Researcher: The target is a TRAM domain-containing protein from Haloferacaceae: MSAPTANKTEAYRRRKKHDARERLQRAAQYNVVIEEEPCESNSGNAKTPIEQVTTFVIPANFSLYRGQSVRVKIVDVGDSHALALAIAVLD

The starting binder is a nanobody, numbered sequentially along its chain: QVQLVESGGGLVQPGGSLRLSCAASRSVSTFVYTGWYRQAPGKERESVASHLGNGATFYADSVKGRFTISRDNAKNTVYLQMNSLKPEDTAVYYCTTIARDSTDESWGQGTQVTVSS

The predicted pose of the binder on its target:
Amino acid sequence: MSAPTANKTEAYRRRKKHDARERLQRAAQYNVVIEEEPCESNSGNAKTPIEQVTTFVIPANFSLYRGQSVRVKIVDVGDSHALALAIAVLD
Amino acid sequence: QVQLVESGGGLVQPGGSLRLSCAASRSVSTFVYTGWYRQAPGKERESVASHLGNGATFYADSVKGRFTISRDNAKNTVYLQMNSLKPEDTAVYYCTTIARDSTDESWGQGTQVTVSS
């Protein structure tokens, strides 16, 4: 008896989404557009995906807003998320 | 410039506990990010736990429920409480931080944790 092929494909896709270390590297920099501004539900951080990885953006010295273009540096990559530091406002 | 000194490592049996300390040369309340990383021989350094300046914490899946990161502003120290230790936790543990006025990380020298019978 063979296992369903569809389960194998879905497990691969879910594992790929959870393995943030395969998509992001610490110290890499990205230009991003803030999707969620700092708010209580994000524990005071902004939020945006980077390479399809949920990324919390630490505002540091900046006031961050939804739709703002920001340069960020990856400071921590977990199993299914990343932390990035805002280092410049681009616009 | 931030100097970080880790301590509290050592030899412990499986199932045991250790508390690592990361003493900082500046007030820990100025840190926007503090992390604990570990590196076992022949492996890449990996993130273990993180504490953001706003209080949020994050953990690697392999340590969730066993490790707790915290900070003590009065003692100017960040801690990693490690419970239910396993041989797989054997590594050199490093703390790192980013202060609010910097974009660069500061790193400690590391402390060895060995979990063995």
């Amino acid at each position: 008896m063979s296992a369903p092929t569809a389960n194998k494909t879905e497990a691969y896709r879910r594992r790929k989404k959870h393995d943030a270390r395969e998509r992001l590297q610490r110290a890499a920099q990205y230009n991003v557009v803030i999707e969620e501004e700092p708010c209580e539900s994000n524990s005071g951080n902004a939020k945006t995906p980077i390479e399809q990885v949920t990324t919390f953006v630490i505002p540091a010295n900046f006031s961050l807003y939804r739709g703002q273009s920001v340069r960020v540096k990856i400071v921590d990559v977990g199993d299914s998320h990343a932390l990035a530091l805002a280092i410049a406002v681009l616009d | 410039q931030v100097q970080l000194v880790e301590s509290g490592g050592g030899l412990v049996q499986p199932g045991g506990s250790l508390r690592l300390s990361c003493a900082a040369s500046r007030s820990v309340s100025t840190f926007v990010y503090t992390g604990w990383y570990r590196q076992a021989p022949g492996k890449e350094r990996e993130s273990v736990a993180s504490h953001l300046g706003n209080g949020a914490t994050f953990y690697a899946d392999s340590v969730k429920g066993r490790f707790t990161i915290s900070r003590d502003n009065a003692k100017n120290t960040v801690y990693l409480q490690m419970n239910s230790l396993k041989p797989e936790d054997t590594a050199v543990y490093y703390c790192t931080t980013i202060a609010r006025d910097s974009t660069d990380e500061s790193w400690g020298q590391g402390t060895q944790v060995t979990v063995s019978s």

Modeller: Every structure and every effect reported here comes from computational prediction, with none measured.

Researcher: In the first trial, do valine in place of Ile98 and serine in place of Thr103, both in the binder's CDR3, damage the interface?

Modeller: No, they are predicted to benefit binding, and this variant becomes the template. Val98 still touches target Val75 but leaves Leu85, while Ser103 keeps the backbone hydrogen bond to target Lys73 but leaves Ile87. Binder Asp104 loses its salt bridge, yet Tyr33 and Thr96 gain hydrogen bonds to target Asp76 and Arg26, respectively. Smaller side chains may let the binder settle better, though neither substitution can be credited alone.

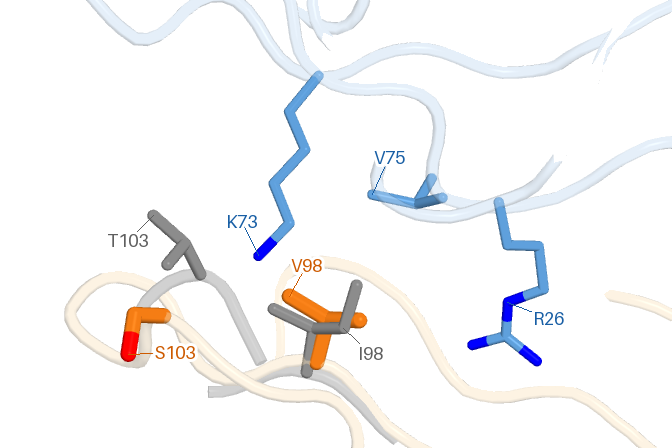
Valine in place of Ile98 and serine in place of Thr103, with old side chains gray, new ones orange, and target Arg26, Lys73 and Val75 blue. In every panel, a dashed line is a polar contact in that particular model; a bond that most other predictions lack is treated as absent in the text.

Researcher: I'm tempted to drop the variant with glutamine in place of Asn54, in CDR2, and arginine in place of Ser102, in CDR3. Would I miss a better binder?

Modeller: No, predicted binding declines sharply. Asn54 hydrogen-bonds to the backbone of target Ser43, whereas the longer glutamine only grazes Ser43 and Gly44. Neither residue at 102 makes a lasting contact. Despite new polar contacts elsewhere, binder Tyr33 loses its bond to target Asp76, and Val98 leaves target Val75.

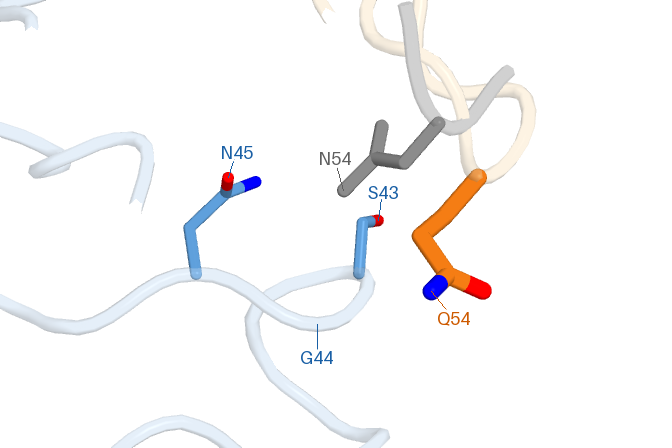
Glutamine in place of Asn54, beside target Ser43, Gly44 and Asn45.

Researcher: Is the variant with leucine in place of Val98 predicted to bind more strongly?

Modeller: No, it appears to bind far more weakly. Valine rests against target Val75, while leucine merely brushes Leu85. Binder Tyr33 also loses target Leu83, and Thr96 its bond to Arg26. Valine and the original isoleucine both branch close to the backbone and both reach Val75, which suggests that shape matters here.

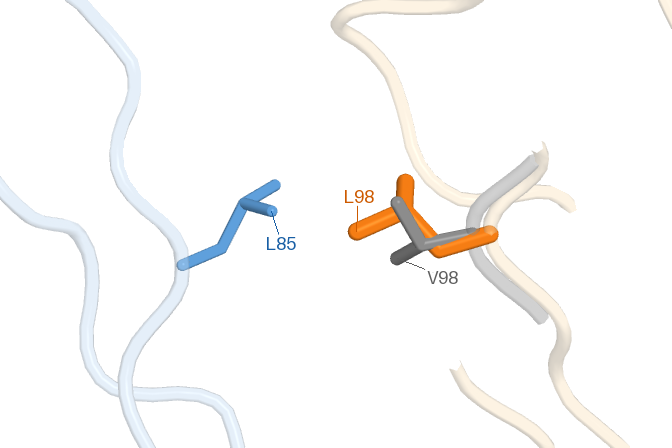
Leucine in place of Val98, with target Leu85.

Researcher: So if I introduce glutamate in place of Ser50, in CDR2, and threonine in place of Ser103, does binding go down?

Modeller: Yes, it is expected to drop steeply, and the variant's placement is too uncertain to read contacts from. In the template, Ser50 hydrogen-bonds to target Asp76, and Ser103's backbone to Lys73. Glutamate would bring negative charge up to Asp76, a plausible cause, although this trial doesn't separate the substitutions.

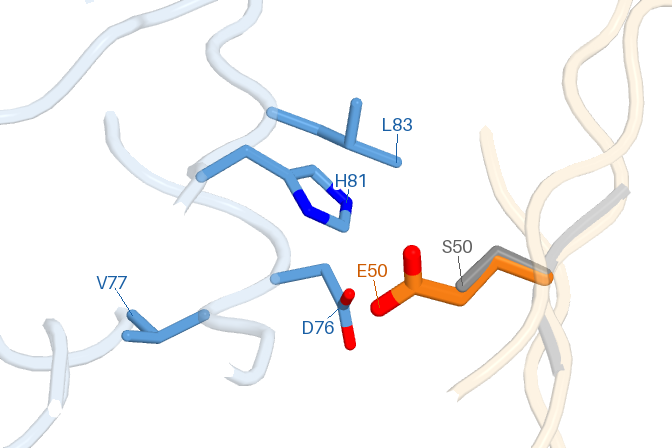
Glutamate in place of Ser50, laid onto the template's pose near target Asp76, His81 and Leu83.

Researcher: Judge the variant with leucine in place of Ala56, in CDR2: does binding drop?

Modeller: Yes, it drops a long way in the prediction. Alanine hardly reaches target Ser43 and Asn45, while leucine presses against Ser43 and Phe56. Other contacts appear too, but binder Tyr33, Thr96 and Val98 lose their links to target Asp76, Arg26 and Val75, respectively. The added bulk may nudge the binder away from more valuable contacts.

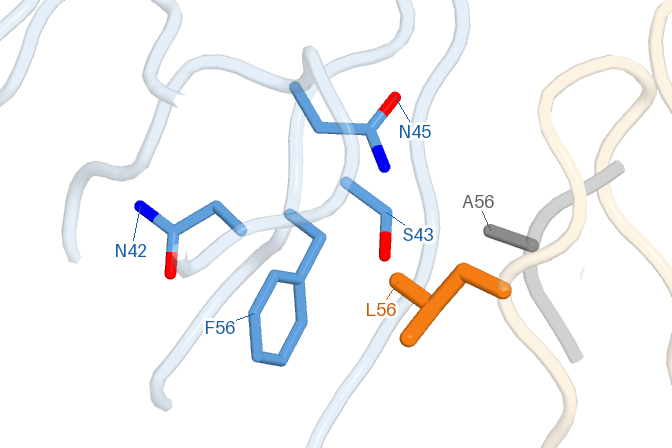
Leucine in place of Ala56, near target Ser43, Asn45 and Phe56.

Researcher: Is aspartate in place of Glu105, in CDR3, likely to make the binder stickier?

Modeller: Yes, it is predicted to be stickier, and Asp105 joins the template. Glutamate lies against target Arg26 and forms a salt bridge with it. Aspartate does both and adds a salt bridge to target Lys73. The shorter side chain seems to hold its charge where both positive residues can reach it.

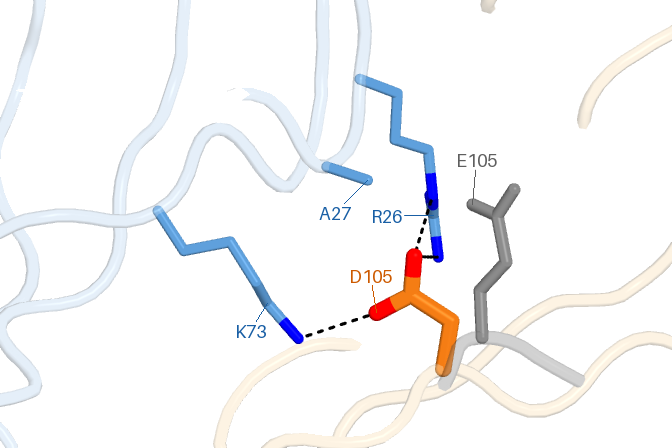
Aspartate in place of Glu105, with target Arg26 and Lys73.

Researcher: Can you tell me whether serine in place of Phe58, in CDR2, harms the interface?

Modeller: Yes, modelled binding suffers badly. The binder's ring covers target Phe56, His81 and Leu83, and serine keeps none of these contacts. Binder Ser50 also loses its hydrogen bond to target Asp76. A small polar group probably cannot cover this aromatic and hydrophobic patch.

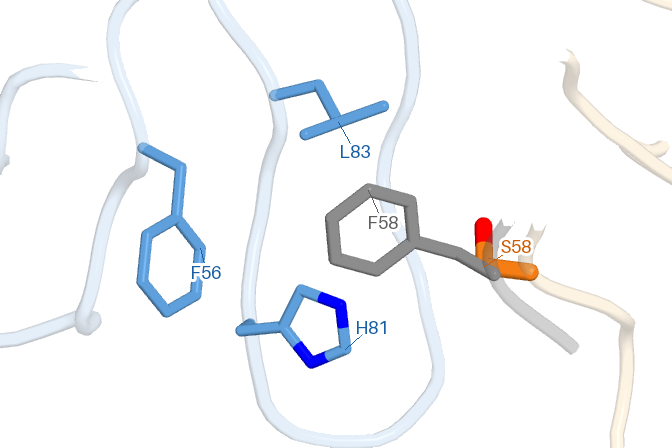
Serine in place of Phe58, facing target Phe56, His81 and Leu83.

Researcher: Would I miss a better binder by skipping isoleucine in place of Val32, in CDR1, with arginine in place of Ser50?

Modeller: No, computed binding is much weaker. Isoleucine touches target Leu85 just as valine does. Arginine trades serine's hydrogen bond for a salt bridge with target Asp76 and also leans on Leu83. However, binder Asp105 loses target Lys73, and Thr96 no longer nestles against Arg26. Arginine may be too large despite its complementary charge, but isoleucine could contribute.

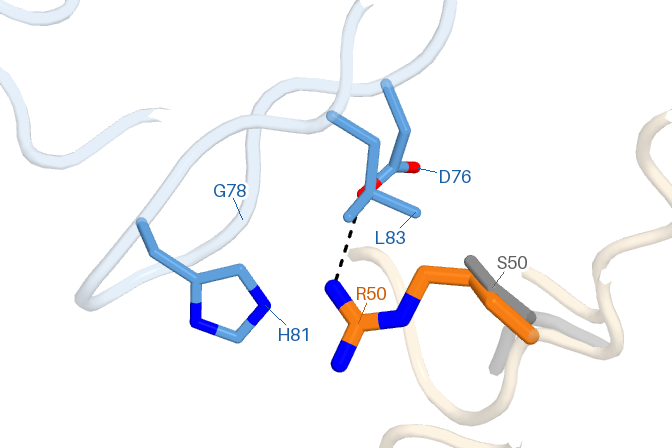
Arginine in place of Ser50, near target Asp76 and Leu83.

Researcher: Is aspartate in place of Asn54 predicted to strengthen binding?

Modeller: No, it appears to weaken it greatly. Aspartate still touches target Ser43, but the hydrogen bond to that residue's backbone is gone. Asparagine's amide can donate a hydrogen bond, which aspartate's carboxylate cannot. Taken with the glutamine variant, this suggests the site needs a donor of just the right length.

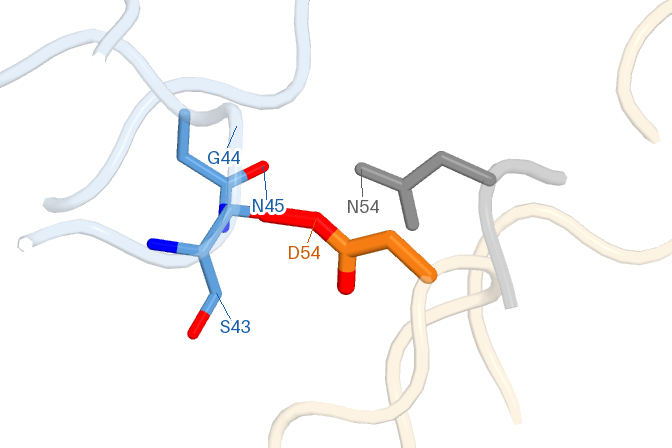
Aspartate in place of Asn54, beside target Ser43, Gly44 and Asn45.

Researcher: If I introduce alanine in place of Thr34, in CDR1, and aspartate in place of Ser102, does binding go down?

Modeller: No, it is predicted to go up, and both enter the template. Neither position holds a stable target contact before or after, so any effect is presumably indirect. Binder Tyr37 gains a hydrogen bond to target Arg26, and Arg100 one to Asn61. Binder Asp104 takes over the Lys73 salt bridge from Asp105, while Thr96 fits less closely against Arg26. Which substitution helps is unresolved.

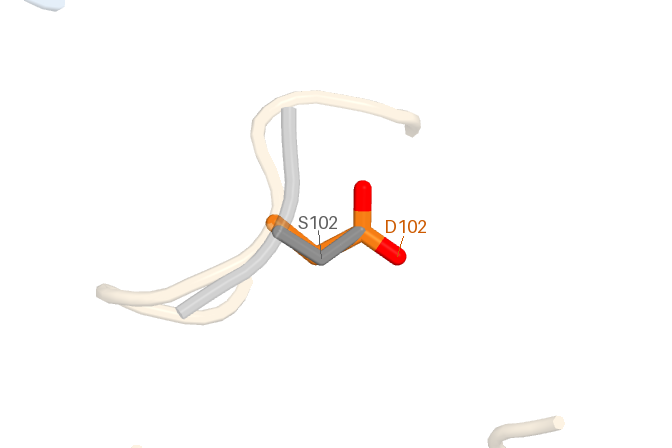
Aspartate in place of Ser102, with no target residue close enough to be drawn.

Researcher: Judge histidine in place of Tyr33, in CDR1, together with isoleucine in place of Phe58: does binding drop?

Modeller: Yes, predicted binding falls steeply, and no reliable bound arrangement emerges. In the template, Tyr33 lies across target Val75, Asp76 and Leu83 and hydrogen-bonds to Asp76, while Phe58 meets target Phe56 and Leu83. Both replacements are smaller and may leave that surface poorly covered, but their shares of the loss are unknown.

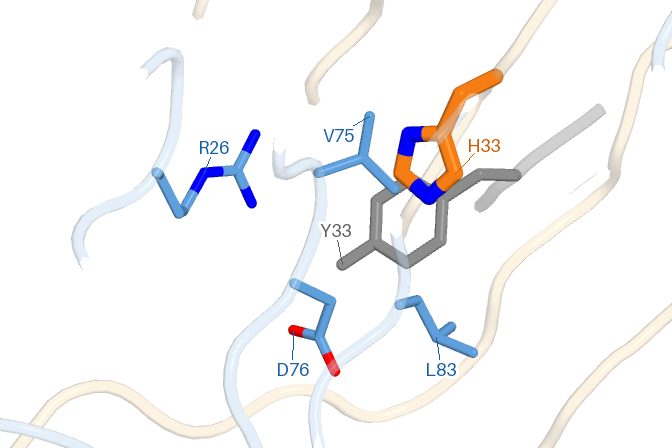
Histidine in place of Tyr33, with target Val75, Asp76 and Leu83.

Researcher: Are leucine in place of Val32 and methionine in place of Arg100, in CDR3, likely to make the binder stickier?

Modeller: No, it is expected to be less sticky. Leucine keeps valine's contact with target Leu85 and adds Ala60. Arg100 hydrogen-bonds to target Asn61 and the backbone of Ala60, whereas methionine finds no regular partner. Losing those bonds may outweigh the extra hydrophobic contact.

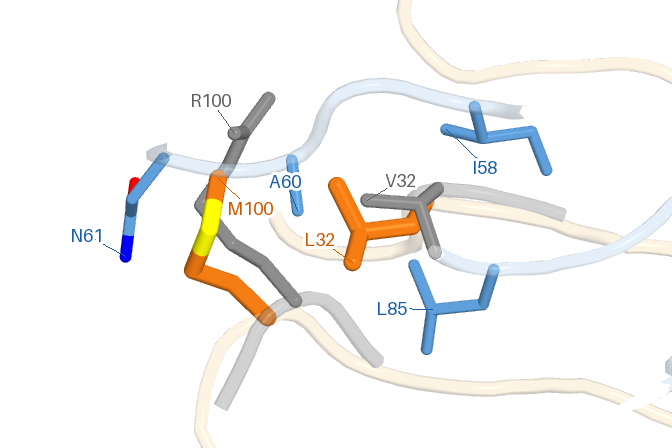
Leucine in place of Val32 and methionine in place of Arg100, near target Ala60, Asn61 and Leu85.

Researcher: Does isoleucine in place of Leu52, in CDR2, damage the interface?

Modeller: Yes, binding is predicted to suffer. Both side chains sit against target Ile58 and no other change shows, so the contacts don't explain the decline.

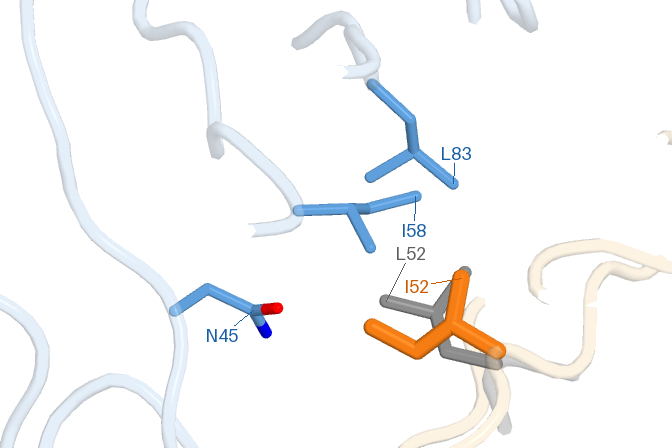
Isoleucine in place of Leu52, near target Asn45, Ile58 and Leu83.

Researcher: I'm tempted to leave out leucine in place of Phe58 with glycine in place of Arg100. Would I miss a better binder?

Modeller: No, predicted binding declines severely, and the variant cannot be positioned with confidence. It gives up the ring that meets target Phe56 and Leu83, along with the side chain that reaches Ala60 and Asn61. Either loss could matter, and glycine may also loosen CDR3.

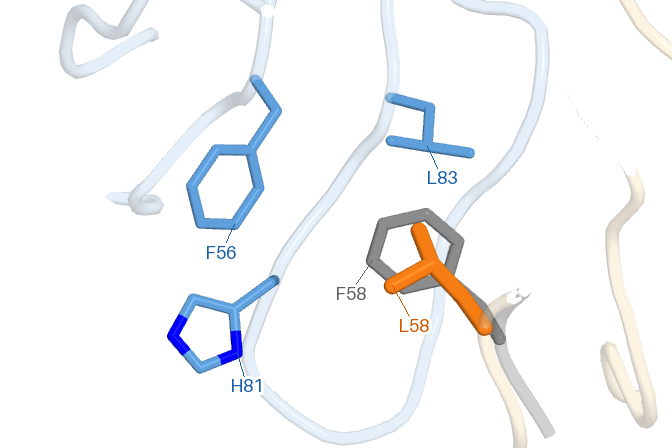
Leucine in place of Phe58, with target Phe56, His81 and Leu83.

Researcher: Is the variant with serine in place of Thr96, in CDR3, and asparagine in place of Arg100 predicted to bind more strongly?

Modeller: No, it appears to bind more weakly. Serine preserves threonine's hydrogen bond to target Arg26, but asparagine loses arginine's hold on target Ala60 and Asn61. It is polar but probably too short. Every replacement of Arg100 comes with another substitution, so arginine's importance remains an inference.

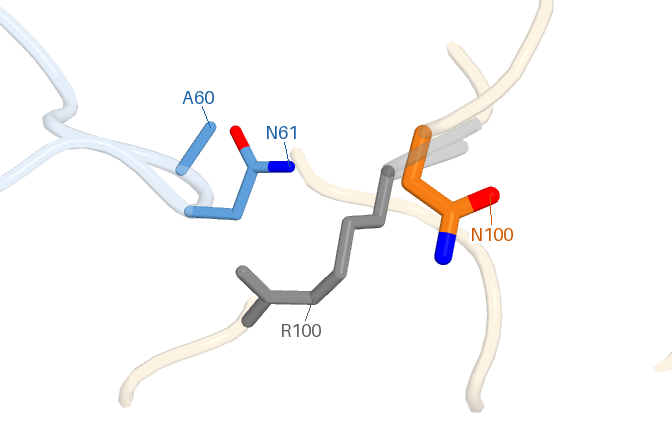
Asparagine in place of Arg100, with target Ala60 and Asn61.

Researcher: And if I introduce alanine in place of Tyr33, does binding go down?

Modeller: Yes, modelled binding drops heavily. Alanine retains none of tyrosine's contacts with target Val75, Asp76 and Leu83, and binder Tyr37 also loses its close fit against Asp76. A new hydrogen bond from binder Asn54 to target Asn45 doesn't compensate. Tyrosine probably suits this spot because its ring covers hydrophobic residues while its hydroxyl can bond to the aspartate.

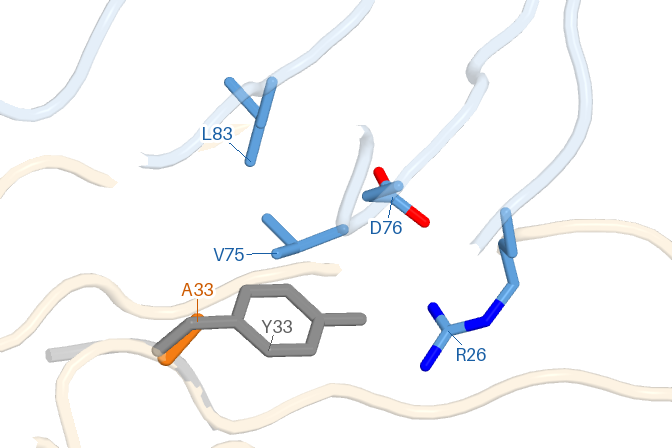
Alanine in place of Tyr33, facing target Val75, Asp76 and Leu83.

Researcher: Which design is best overall?

Modeller: The template carrying Ala34, Val98, Asp102, Ser103 and Asp105. It has a confidently modelled interface and is predicted to bind far better than the starting nanobody.

Its sequence is: QVQLVESGGGLVQPGGSLRLSCAASRSVSTFVYAGWYRQAPGKERESVASHLGNGATFYADSVKGRFTISRDNAKNTVYLQMNSLKPEDTAVYYCTTVARDDSDDSWGQGTQVTVSS

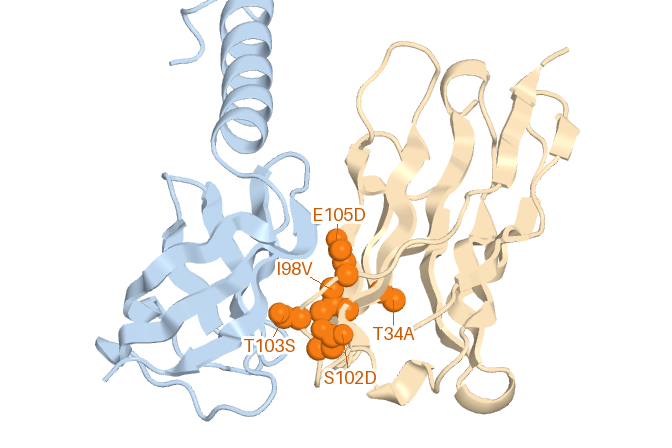
The whole final complex, with the target pale blue, the binder pale orange, and side chains that differ from the start as orange spheres.

Researcher: What does this target want from a binder?

Modeller: The predictions favor aromatic cover for the target's strands: binder Tyr33 over Val75, Asp76 and Leu83, and binder Phe58 against target Phe56 and Leu83. Around these they favor well-fitting aliphatic residues, with binder Val32, Leu52 and Val98 meeting target Leu85, Ile58 and Val75, respectively.

Target Asp76 takes hydrogen bonds from neutral hydroxyls on binder Tyr33, Ser50 and the framework's Tyr37 and Ser47. Target Lys73 and Arg26 pair with negative charges, binder Asp104 and Asp105, with Tyr37, Thr96 and Trp107 also gathered around Arg26. The target's loops seem to suit donors of the right reach: binder Asn54 for Ser43, and Arg100 for Ala60 and Asn61.

The predictions argue against shrinking either aromatic residue, placing leucine at binder position 56 or 98 or isoleucine at 52, and making 54 acidic. Less certainly, they disfavor long charged side chains at 50 and replacing Arg100. A new local contact is a poor guide when established ones elsewhere are lost.